# Fitting a minibinder to a hemerythrin-like protein

How can a binder cover a greasy surface while satisfying the charges around it? Our target, a hemerythrin-like domain-containing protein from Actinomycetes, poses that problem with helices that display methionine, leucine and isoleucine beside acidic and basic side chains.

Target sequence: MSPESRARLVALGGELLAIHRGLRAQLARLREETDDYLAGGPRPRDLKAHCLAFCTALTSHHTGEDRGAFPALAARDPELRPLIAKMEEDHAMMSGLLQSLERVLDTLPEDPGEGDAARVRGELEGLSAIVESHFRFEERTITAALDALPPEAGGTEDLLGLPGPGKDGA

Starting minibinder, 69 residues: SLTDEQLREVRRLAREFSSMGPRFSAPEFRRKVRKIKKEFRLFVYDEGDHIEVFLRIGGEFFKFIVNLN

Backbone model:
């Protein structure tokens, strides 16, 4: 009815949390695959494809934030600008970590041994620790500010780079 | 794999960060951290009761903790 009663169907802070939860789960599954193999379990036939899918998803999310959410937040909340600059720097450095993982994956033989799996595991462990701390920083820094963005700023995919699970995707 | 120089730098950084303790945010330590960040790619996160510092060097990851209590 009135313009002031219009609200987003889904709060963007909650969408950030949901996207992060999905990415955390994806990364945990990759770590499980390598850990199971190193413990004597089955060879992970799809490990490279799953790692590349994760790299694509994380890159899409960070690109969406860099091009959408972060400019919108910086425009509304000048006090966030130093924190946003930090997050942008983190994204650039994390892109380098993803490239390092991709190079390791490209060098894997068709039938990887324990040494090859350990190299992938090492990349995943370091990446996981940094991703977790980075996600926690974003979650405590920008979730409230994301909720305050007007609907005209864009939707979840425009601002955060990935489709949210949405109400139907529950 | 780390060179001997890289390993010495990791050990030096570990000592420097551990010595900061509750004074991590003091102006002299902020300047020191800025200088270190120009030499090394660091991820730095304030978790409230501690600071996490991650370093990637020589293809390896290192984590340092600065306790703020």
């Amino acid at each position: 009815m009135s313009p002031e009663s219009r609200a987003r169907l889904v709060a963007l802070g909650g969408e950030l949390l949901a996207i992060h939860r999905g990415l955390r789960a994806q990364l945990a599954r990759l770590r499980e695959e390598t850990d199971d193999y190193l413990a004597g379990g089955p060879r992970p036939r799809d490990l490279k494809a799953h790692c590349l899918a994760f790299c694509t998803a994380l890159t899409s999310h960070h690109t969406g934030e860099d091009r959408g959410a972060f400019p919108a937040l910086a425009a509304r909340d000048p006090e966030l600008r130093p924190l946003i600059a930090k997050m942008e720097e983190d994204h650039a450095m994390m892109s380098g970590l993803l490239q390092s993982l991709e190079r390791v994956l490209d060098t894997l033989p068709e039938d990887p041994g324990e040494g090859d799996a350990a190299r992938v595991r090492g990349e995943l462990e370091g990446l996981s620790a940094i991703v977790e701390s980075h996600f926690r920083f974003e979650e405590r820094t920008i979730t409230a500010a994301l909720d305050a963005l007007p609907p005209e700023a864009g939707g979840t995919e425009d601002l955060l780079g990935l489709p949210g699970p949405g109400k139907d995707g529950a | 794999s780390l060179t001997d120089e890289q390993l010495r730098e990791v050990r030096r950084l570990a000592r420097e960060f551990s010595s900061m303790g509750p004074r991590f945010s003091a102006p002299e330590f902020r300047r020191k951290v800025r200088k270190i960040k120009k030499e090394f790619r660091l991820f730095v996160y304030d978790e409230g009761d501690h600071i996490e510092v991650f370093l990637r060097i020589g293809g390896e990851f290192f984590k340092f903790i600065v306790n703020l209590n």

Every structure and outcome here is computed, with nothing measured in a laboratory. Each step mutates the template, meaning the best design so far, and is compared with it.

## Step 1: F43I + E52N

Problem: Binder Phe43 lies against target Asp90, Met93, Met94, Leu97 and Ile130. Binder Glu52 hydrogen-bonds to target Ser133 and forms a salt bridge with Arg136. What is the expected effect of F43I + E52N?

Solution: Binding is expected to diminish greatly. No reliable pose emerges, and neither mutation can be blamed alone.

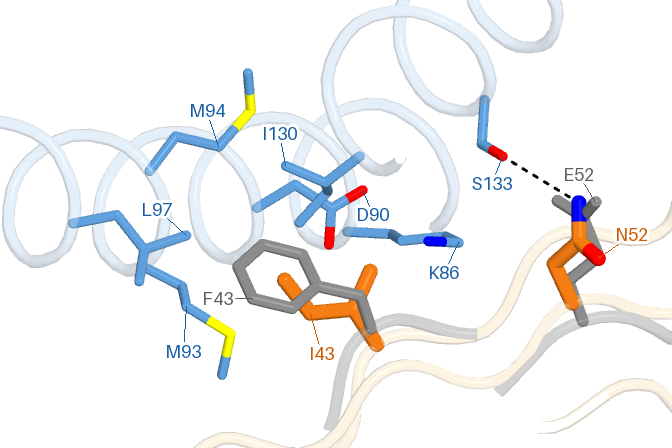
F43I + E52N near target Met93, Ile130 and Ser133, with old side chains gray, new ones orange and target residues blue. Dashes in these pictures mark polar contacts in a single prediction; the discussion ignores those that don't recur across predictions.

## Step 2: Y45H

Problem: Binder Tyr45 touches target Lys86, Ser133, His134 and Phe137 and hydrogen-bonds to Asp90. With Y45H, would binding remain the same?

Solution: No, predicted binding falls sharply, leaving the pose uncertain. Histidine may be too short to span those contacts.

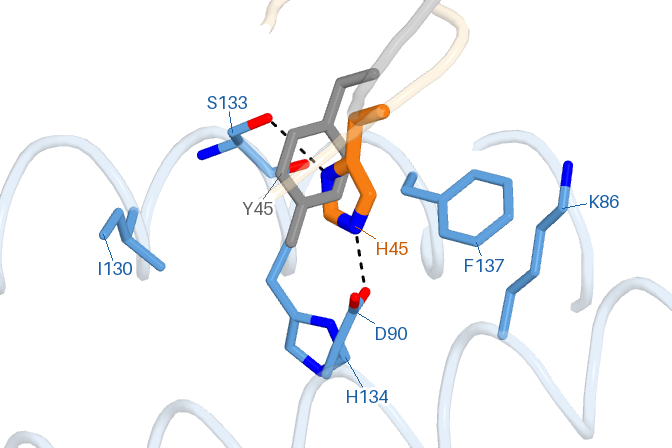
Y45H near target Asp90, His134 and Phe137.

## Step 3: R56H

Problem: Binder Arg56 rests on target Leu97 and pairs with Glu123. How does R56H change affinity?

Solution: Predicted affinity hardly moves. Histidine keeps the Leu97 contact and binder Phe61 now touches target Glu123, so the salt bridge seems dispensable.

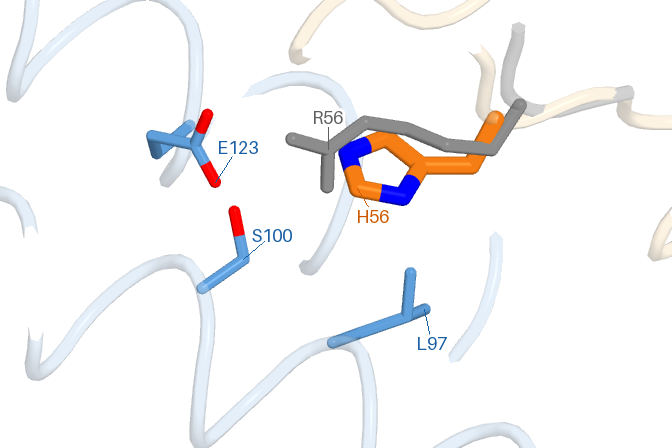
R56H near target Leu97 and Glu123.

## Step 4: F43D + F61D

Problem: Binder Phe43 and Phe61 both cover target Leu97 and Ile130. What should we expect from F43D + F61D?

Solution: Much weaker predicted binding, without a dependable pose. Burying carboxylates against hydrocarbon is probably costly.

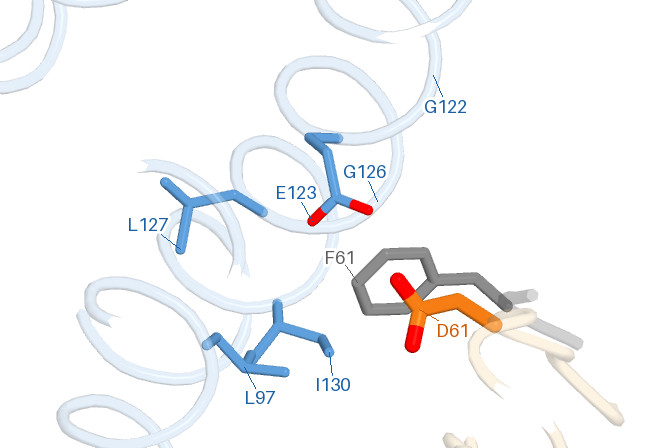
F61D laid onto the template's pose, near target Leu97 and Ile130.

## Step 5: L7R + R41K

Problem: Binder Leu7, in the first helix, has no lasting target contact, while Arg41, on the first strand, grazes target Met93. Would L7R + R41K leave binding unchanged?

Solution: No, predicted binding increases, and both mutations enter the template. Lys41 settles against Met93, which may help, though its contribution is not isolated.

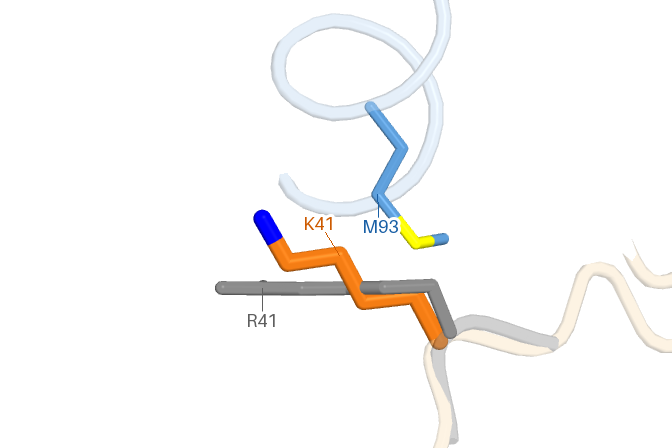
R41K beside target Met93.

## Step 6: F43W + E47T

Problem: Binder Phe43 covers the nonpolar patch, and loop residue Glu47 pairs with target Arg136 and Arg140. How does F43W + E47T change affinity?

Solution: Modelled affinity drops steeply. Trp43 misses target Asp90 and Met94, Thr47 only brushes Arg140, and binder Glu52 loses its salt bridge. Poor fit and lost charge pairing may both matter.

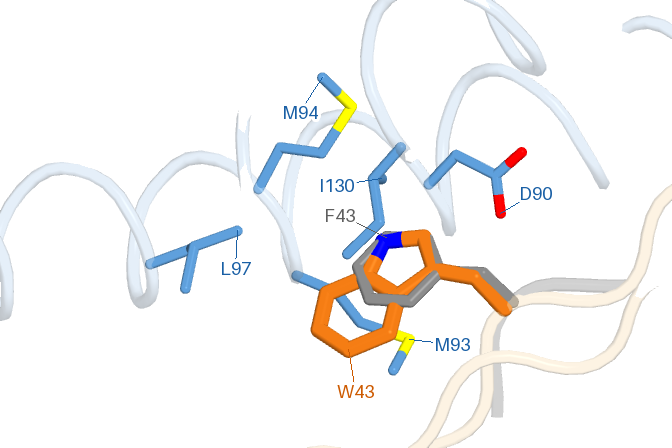
F43W near target Met93, Met94 and Leu97.

## Step 7: E52L + R56W

Problem: On the binder's second strand, Glu52 and Arg56 pair with target Arg136 and Glu123, respectively. What is the expected effect of E52L + R56W?

Solution: Binding is expected to diminish. Trp56 lies against target Leu97 and Glu123, but Leu52 merely skims Ser133. Packing apparently fails to replace the polar bonds.

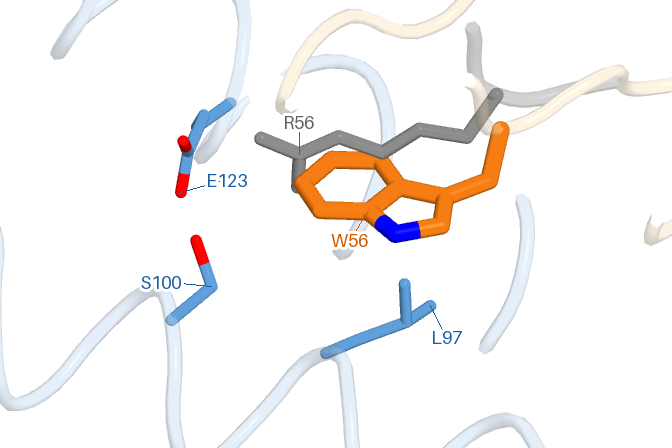
R56W near target Leu97 and Glu123.

## Step 8: Y45K

Problem: Binder Tyr45 hydrogen-bonds to the acidic target Asp90. If Y45K were the only difference, would binding hold steady?

Solution: No, it is predicted to fall greatly. No convincing pose forms, suggesting that a positive charge cannot replace the ring's packing.

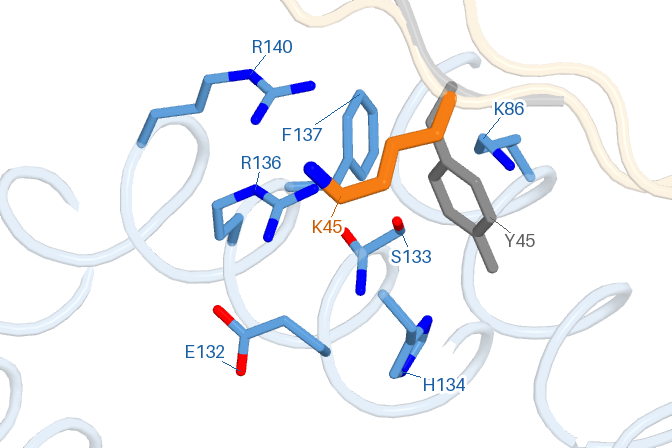
Y45K laid onto the template's pose, near target His134 and Phe137.

## Step 9: F54I + F61W

Problem: Binder Phe54 contacts target Ala129, Ile130 and Ser133, while binder Phe61 covers Leu97, Gly126 and Ile130. What does F54I + F61W do to affinity?

Solution: Computed affinity is far lower. Trp61 keeps its partners, but Ile54 reaches only Ile130, making lost coverage a plausible cause.

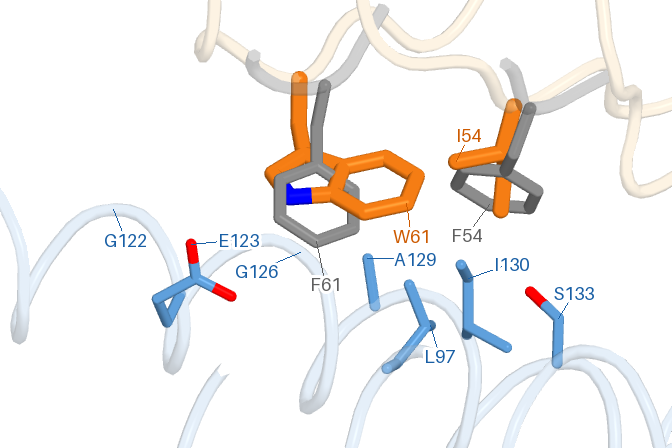
F54I + F61W near target Gly126, Ala129 and Ile130.

## Step 10: E47F

Problem: Binder Glu47 forms salt bridges with target Arg136 and Arg140. What effect should E47F have?

Solution: It is expected to enhance binding, and joins the template. Phe47 lies against target Ser133, Arg136 and Phe137 and takes over binder Asp46's backbone hydrogen bond to Arg140. Binder Arg56 also bonds to target Ser100. These gains may offset the lost salt bridges.

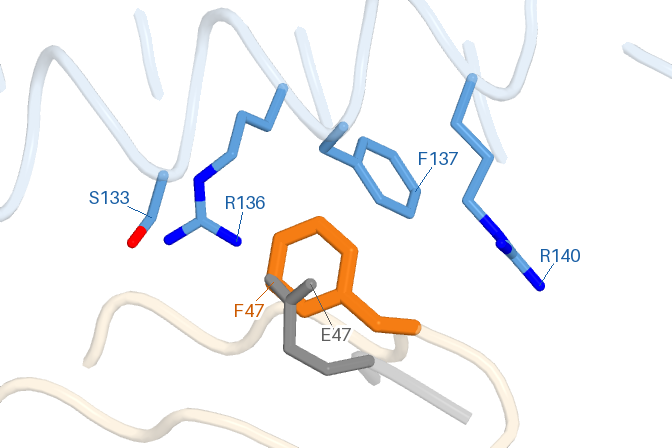
E47F near target Arg136, Phe137 and Arg140.

## Step 11: K37T + F47V

Problem: Binder loop residue Lys37 grazes target Glu89, and binder Phe47 leans on Arg136 and Phe137. Would binding stay the same with K37T + F47V?

Solution: Yes, roughly, in the prediction. Thr37 makes no lasting contact and Val47 touches only Arg136, so the ring appears optional. The template stands.

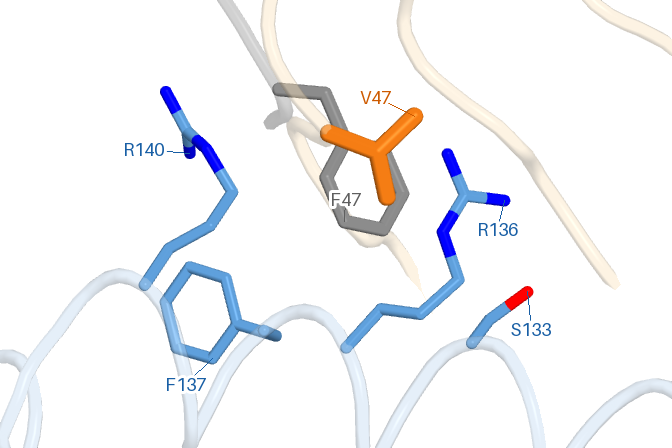
F47V near target Arg136 and Phe137.

## Step 12: F29L + F47E

Problem: Binder Phe29, in the second helix, has no stable target contact, while Phe47 sits by the target's arginines. How does F29L + F47E change affinity?

Solution: Predicted affinity is about level, and the template stands. Glu47 regains its salt bridges. Either phenylalanine's advantage is modest or F29L compensates.

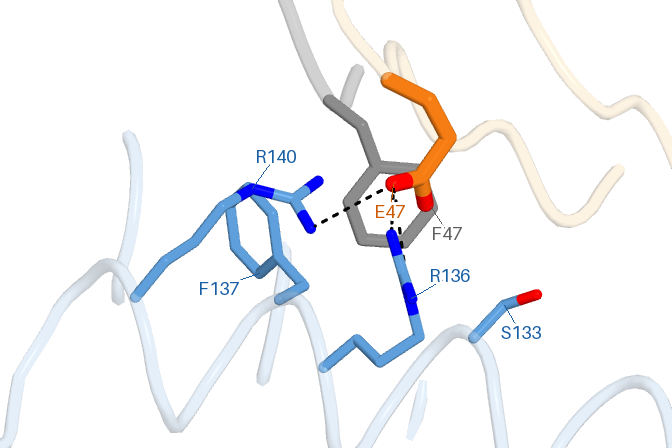
F47E near target Arg136 and Arg140.

## Step 13: Y45R + F54Y

Problem: Binder Tyr45 spans target Asp90 and Phe137, and binder Phe54 covers Ala129 and Ile130. What do we expect of Y45R + F54Y?

Solution: A large predicted loss. Arg45 pairs with Asp90 and both new residues hydrogen-bond to target Ser133, yet the pose shifts. Binder Phe43 loses some packing, and Val44 loses its backbone bond to target Lys86. The new bonds seemingly cannot repay that disruption.

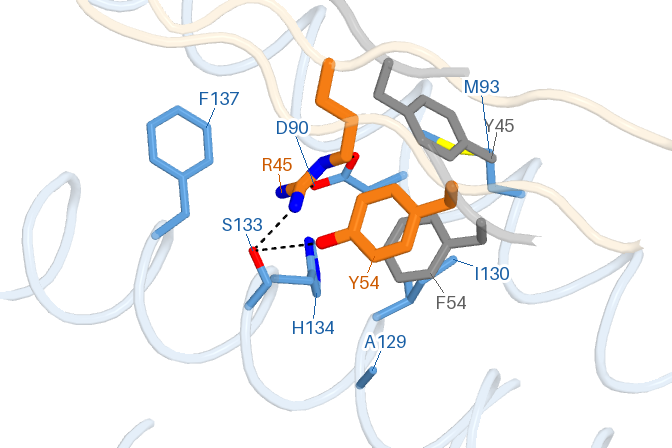
Y45R + F54Y near target Asp90 and Ser133, with the old binder laid onto the new pose.

## Step 14: I36V

Problem: Binder Ile36, in the second helix, makes no persistent target contact. Would I36V leave binding as it is?

Solution: No, predicted binding decreases. Valine makes no such contact either, so the interface offers no explanation.

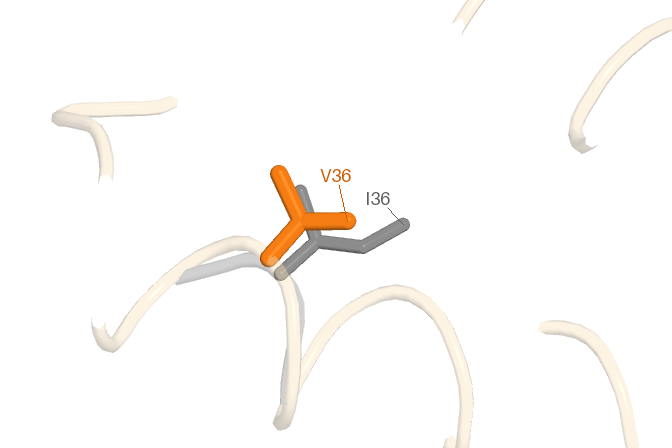
I36V, with no target residue close enough to draw.

## Step 15: F43N

Problem: Binder Phe43 nestles against target Met93, Met94, Leu97 and Ile130. How does F43N alter affinity?

Solution: Modelled affinity falls sharply. Asn43 hydrogen-bonds to target Lys86 and Asp90 but packs only against Met93. This position appears to need nonpolar coverage.

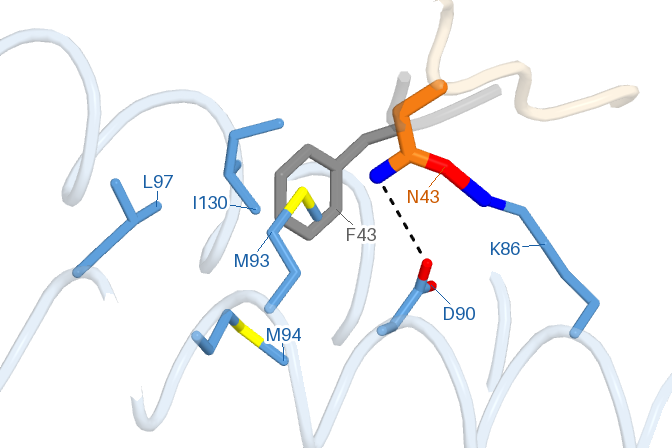
F43N near target Lys86, Asp90 and Met93.

## Step 16: F61T

Problem: Binder Phe61, on the third strand, covers target Leu97, Gly126 and Ile130. What is the expected effect of F61T?

Solution: Essentially none is expected, and Phe61 stays. Threonine still reaches Gly126 and Ile130, which may suffice.

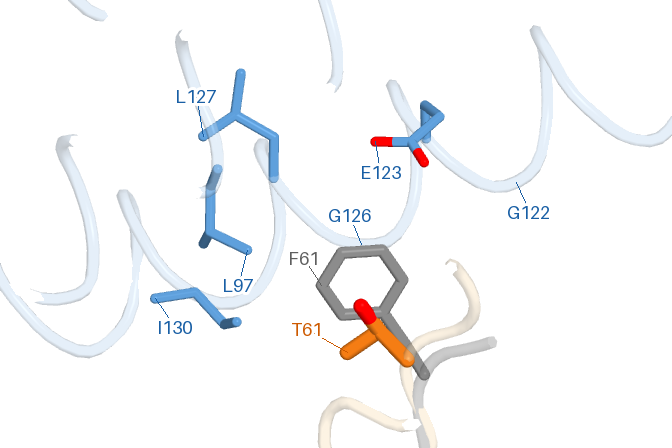
F61T near target Gly126 and Ile130.

## Step 17: P27E + K63S

Problem: Neither binder Pro27, in the second helix, nor Lys63, on the third strand, steadily touches the target. Would binding remain the same with P27E + K63S?

Solution: No, predicted binding rises greatly, and both are carried forward. Neither new residue holds a target contact. Binder Lys41 gains target Leu97, while Phe47 and Arg56 lose target Ser133 and Ser100, respectively. These changes do not explain the gain, which might arise within the binder's fold.

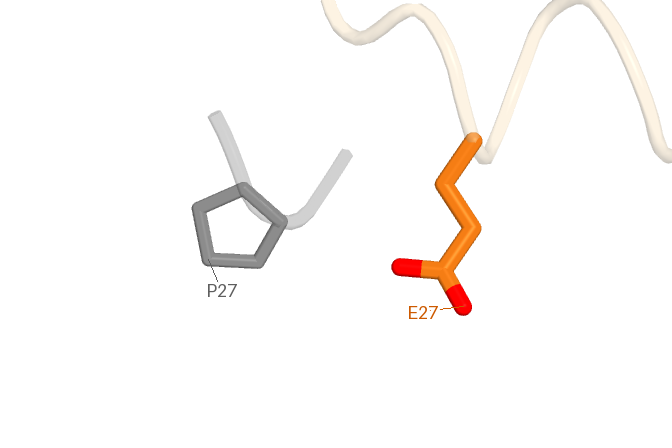
P27E, with the old binder laid onto the new pose and no target residue close enough to draw.

## Step 18: Y45H + F54A

Problem: Binder Tyr45 now hydrogen-bonds to target Asp90 and His134, while binder Phe54 covers Ala129, Ile130 and Ser133. How does Y45H + F54A change affinity?

Solution: It lowers predicted affinity. His45 bonds to Asp90 and Ser133, but Ala54 scarcely reaches Ile130, and binder Val44 loses its backbone bond. The smaller side chains probably fill the site less well.

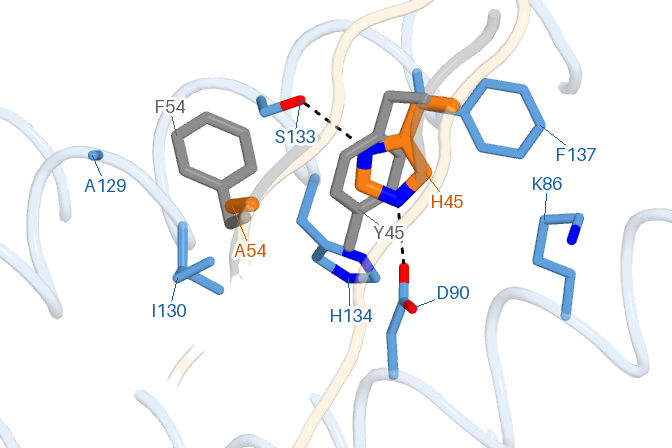
Y45H + F54A near target Asp90, Ile130 and Ser133.

## Step 19: K41L

Problem: Binder Lys41 lies along target Met93 and Leu97. What should K41L do to binding?

Solution: Little change is expected, and Lys41 stays. Leucine touches the same residues, suggesting that a charge is unnecessary here.

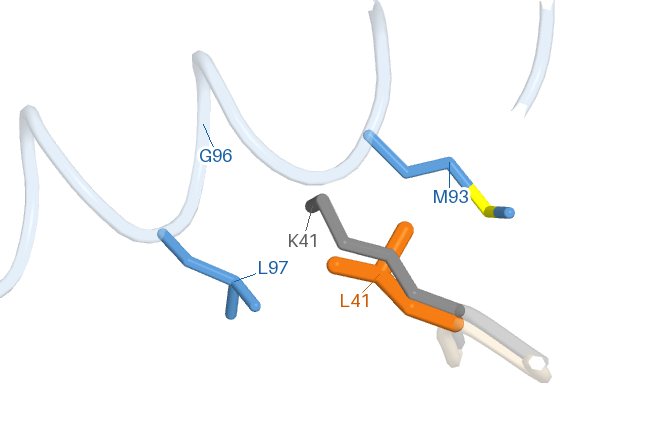
K41L near target Met93 and Leu97.

## What this target wants

The best design comes from step 17 and carries L7R + P27E + R41K + E47F + K63S. Its predicted binding is far better than the start's, with a confidently modelled interface.

Final sequence: SLTDEQRREVRRLAREFSSMGPRFSAEEFRRKVRKIKKEFKLFVYDFGDHIEVFLRIGGEFFSFIVNLN

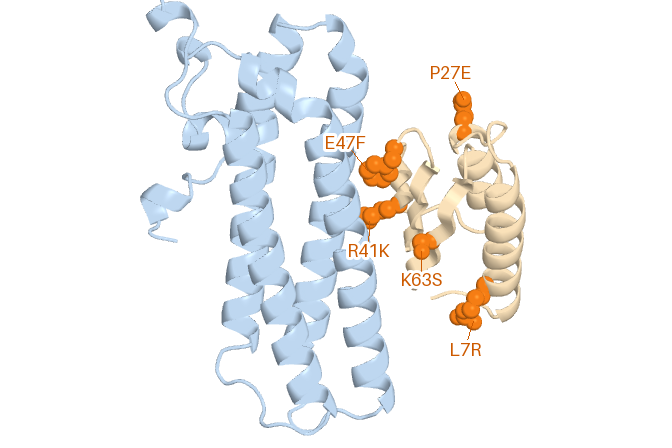
The final complex, with the target pale blue, the binder pale orange and side chains that differ from the start as orange spheres.

The predictions favor an aromatic core on the binder's strands: Phe43 over target Met93, Met94, Leu97 and Ile130, and Tyr45 against target Phe137 while bonding to Asp90 and His134. They also favor binder Phe54 over target Ala129 and Ile130, and Glu52 beside target Ser133 and Arg136, although these two are tested only in paired mutations.

The binder's rim is more forgiving. Position 41 accepts lysine or leucine, 56 arginine or histidine, and 61 phenylalanine or threonine. Phenylalanine leads at 47 when changed alone, though valine and glutamate keep pace in pairs. Away from the interface, the predictions favor keeping Ile36 and combining Glu27 with Ser63.

They disfavor shrinking the core rings or trading them for polar or charged side chains, even when the trade creates new hydrogen bonds or a salt bridge.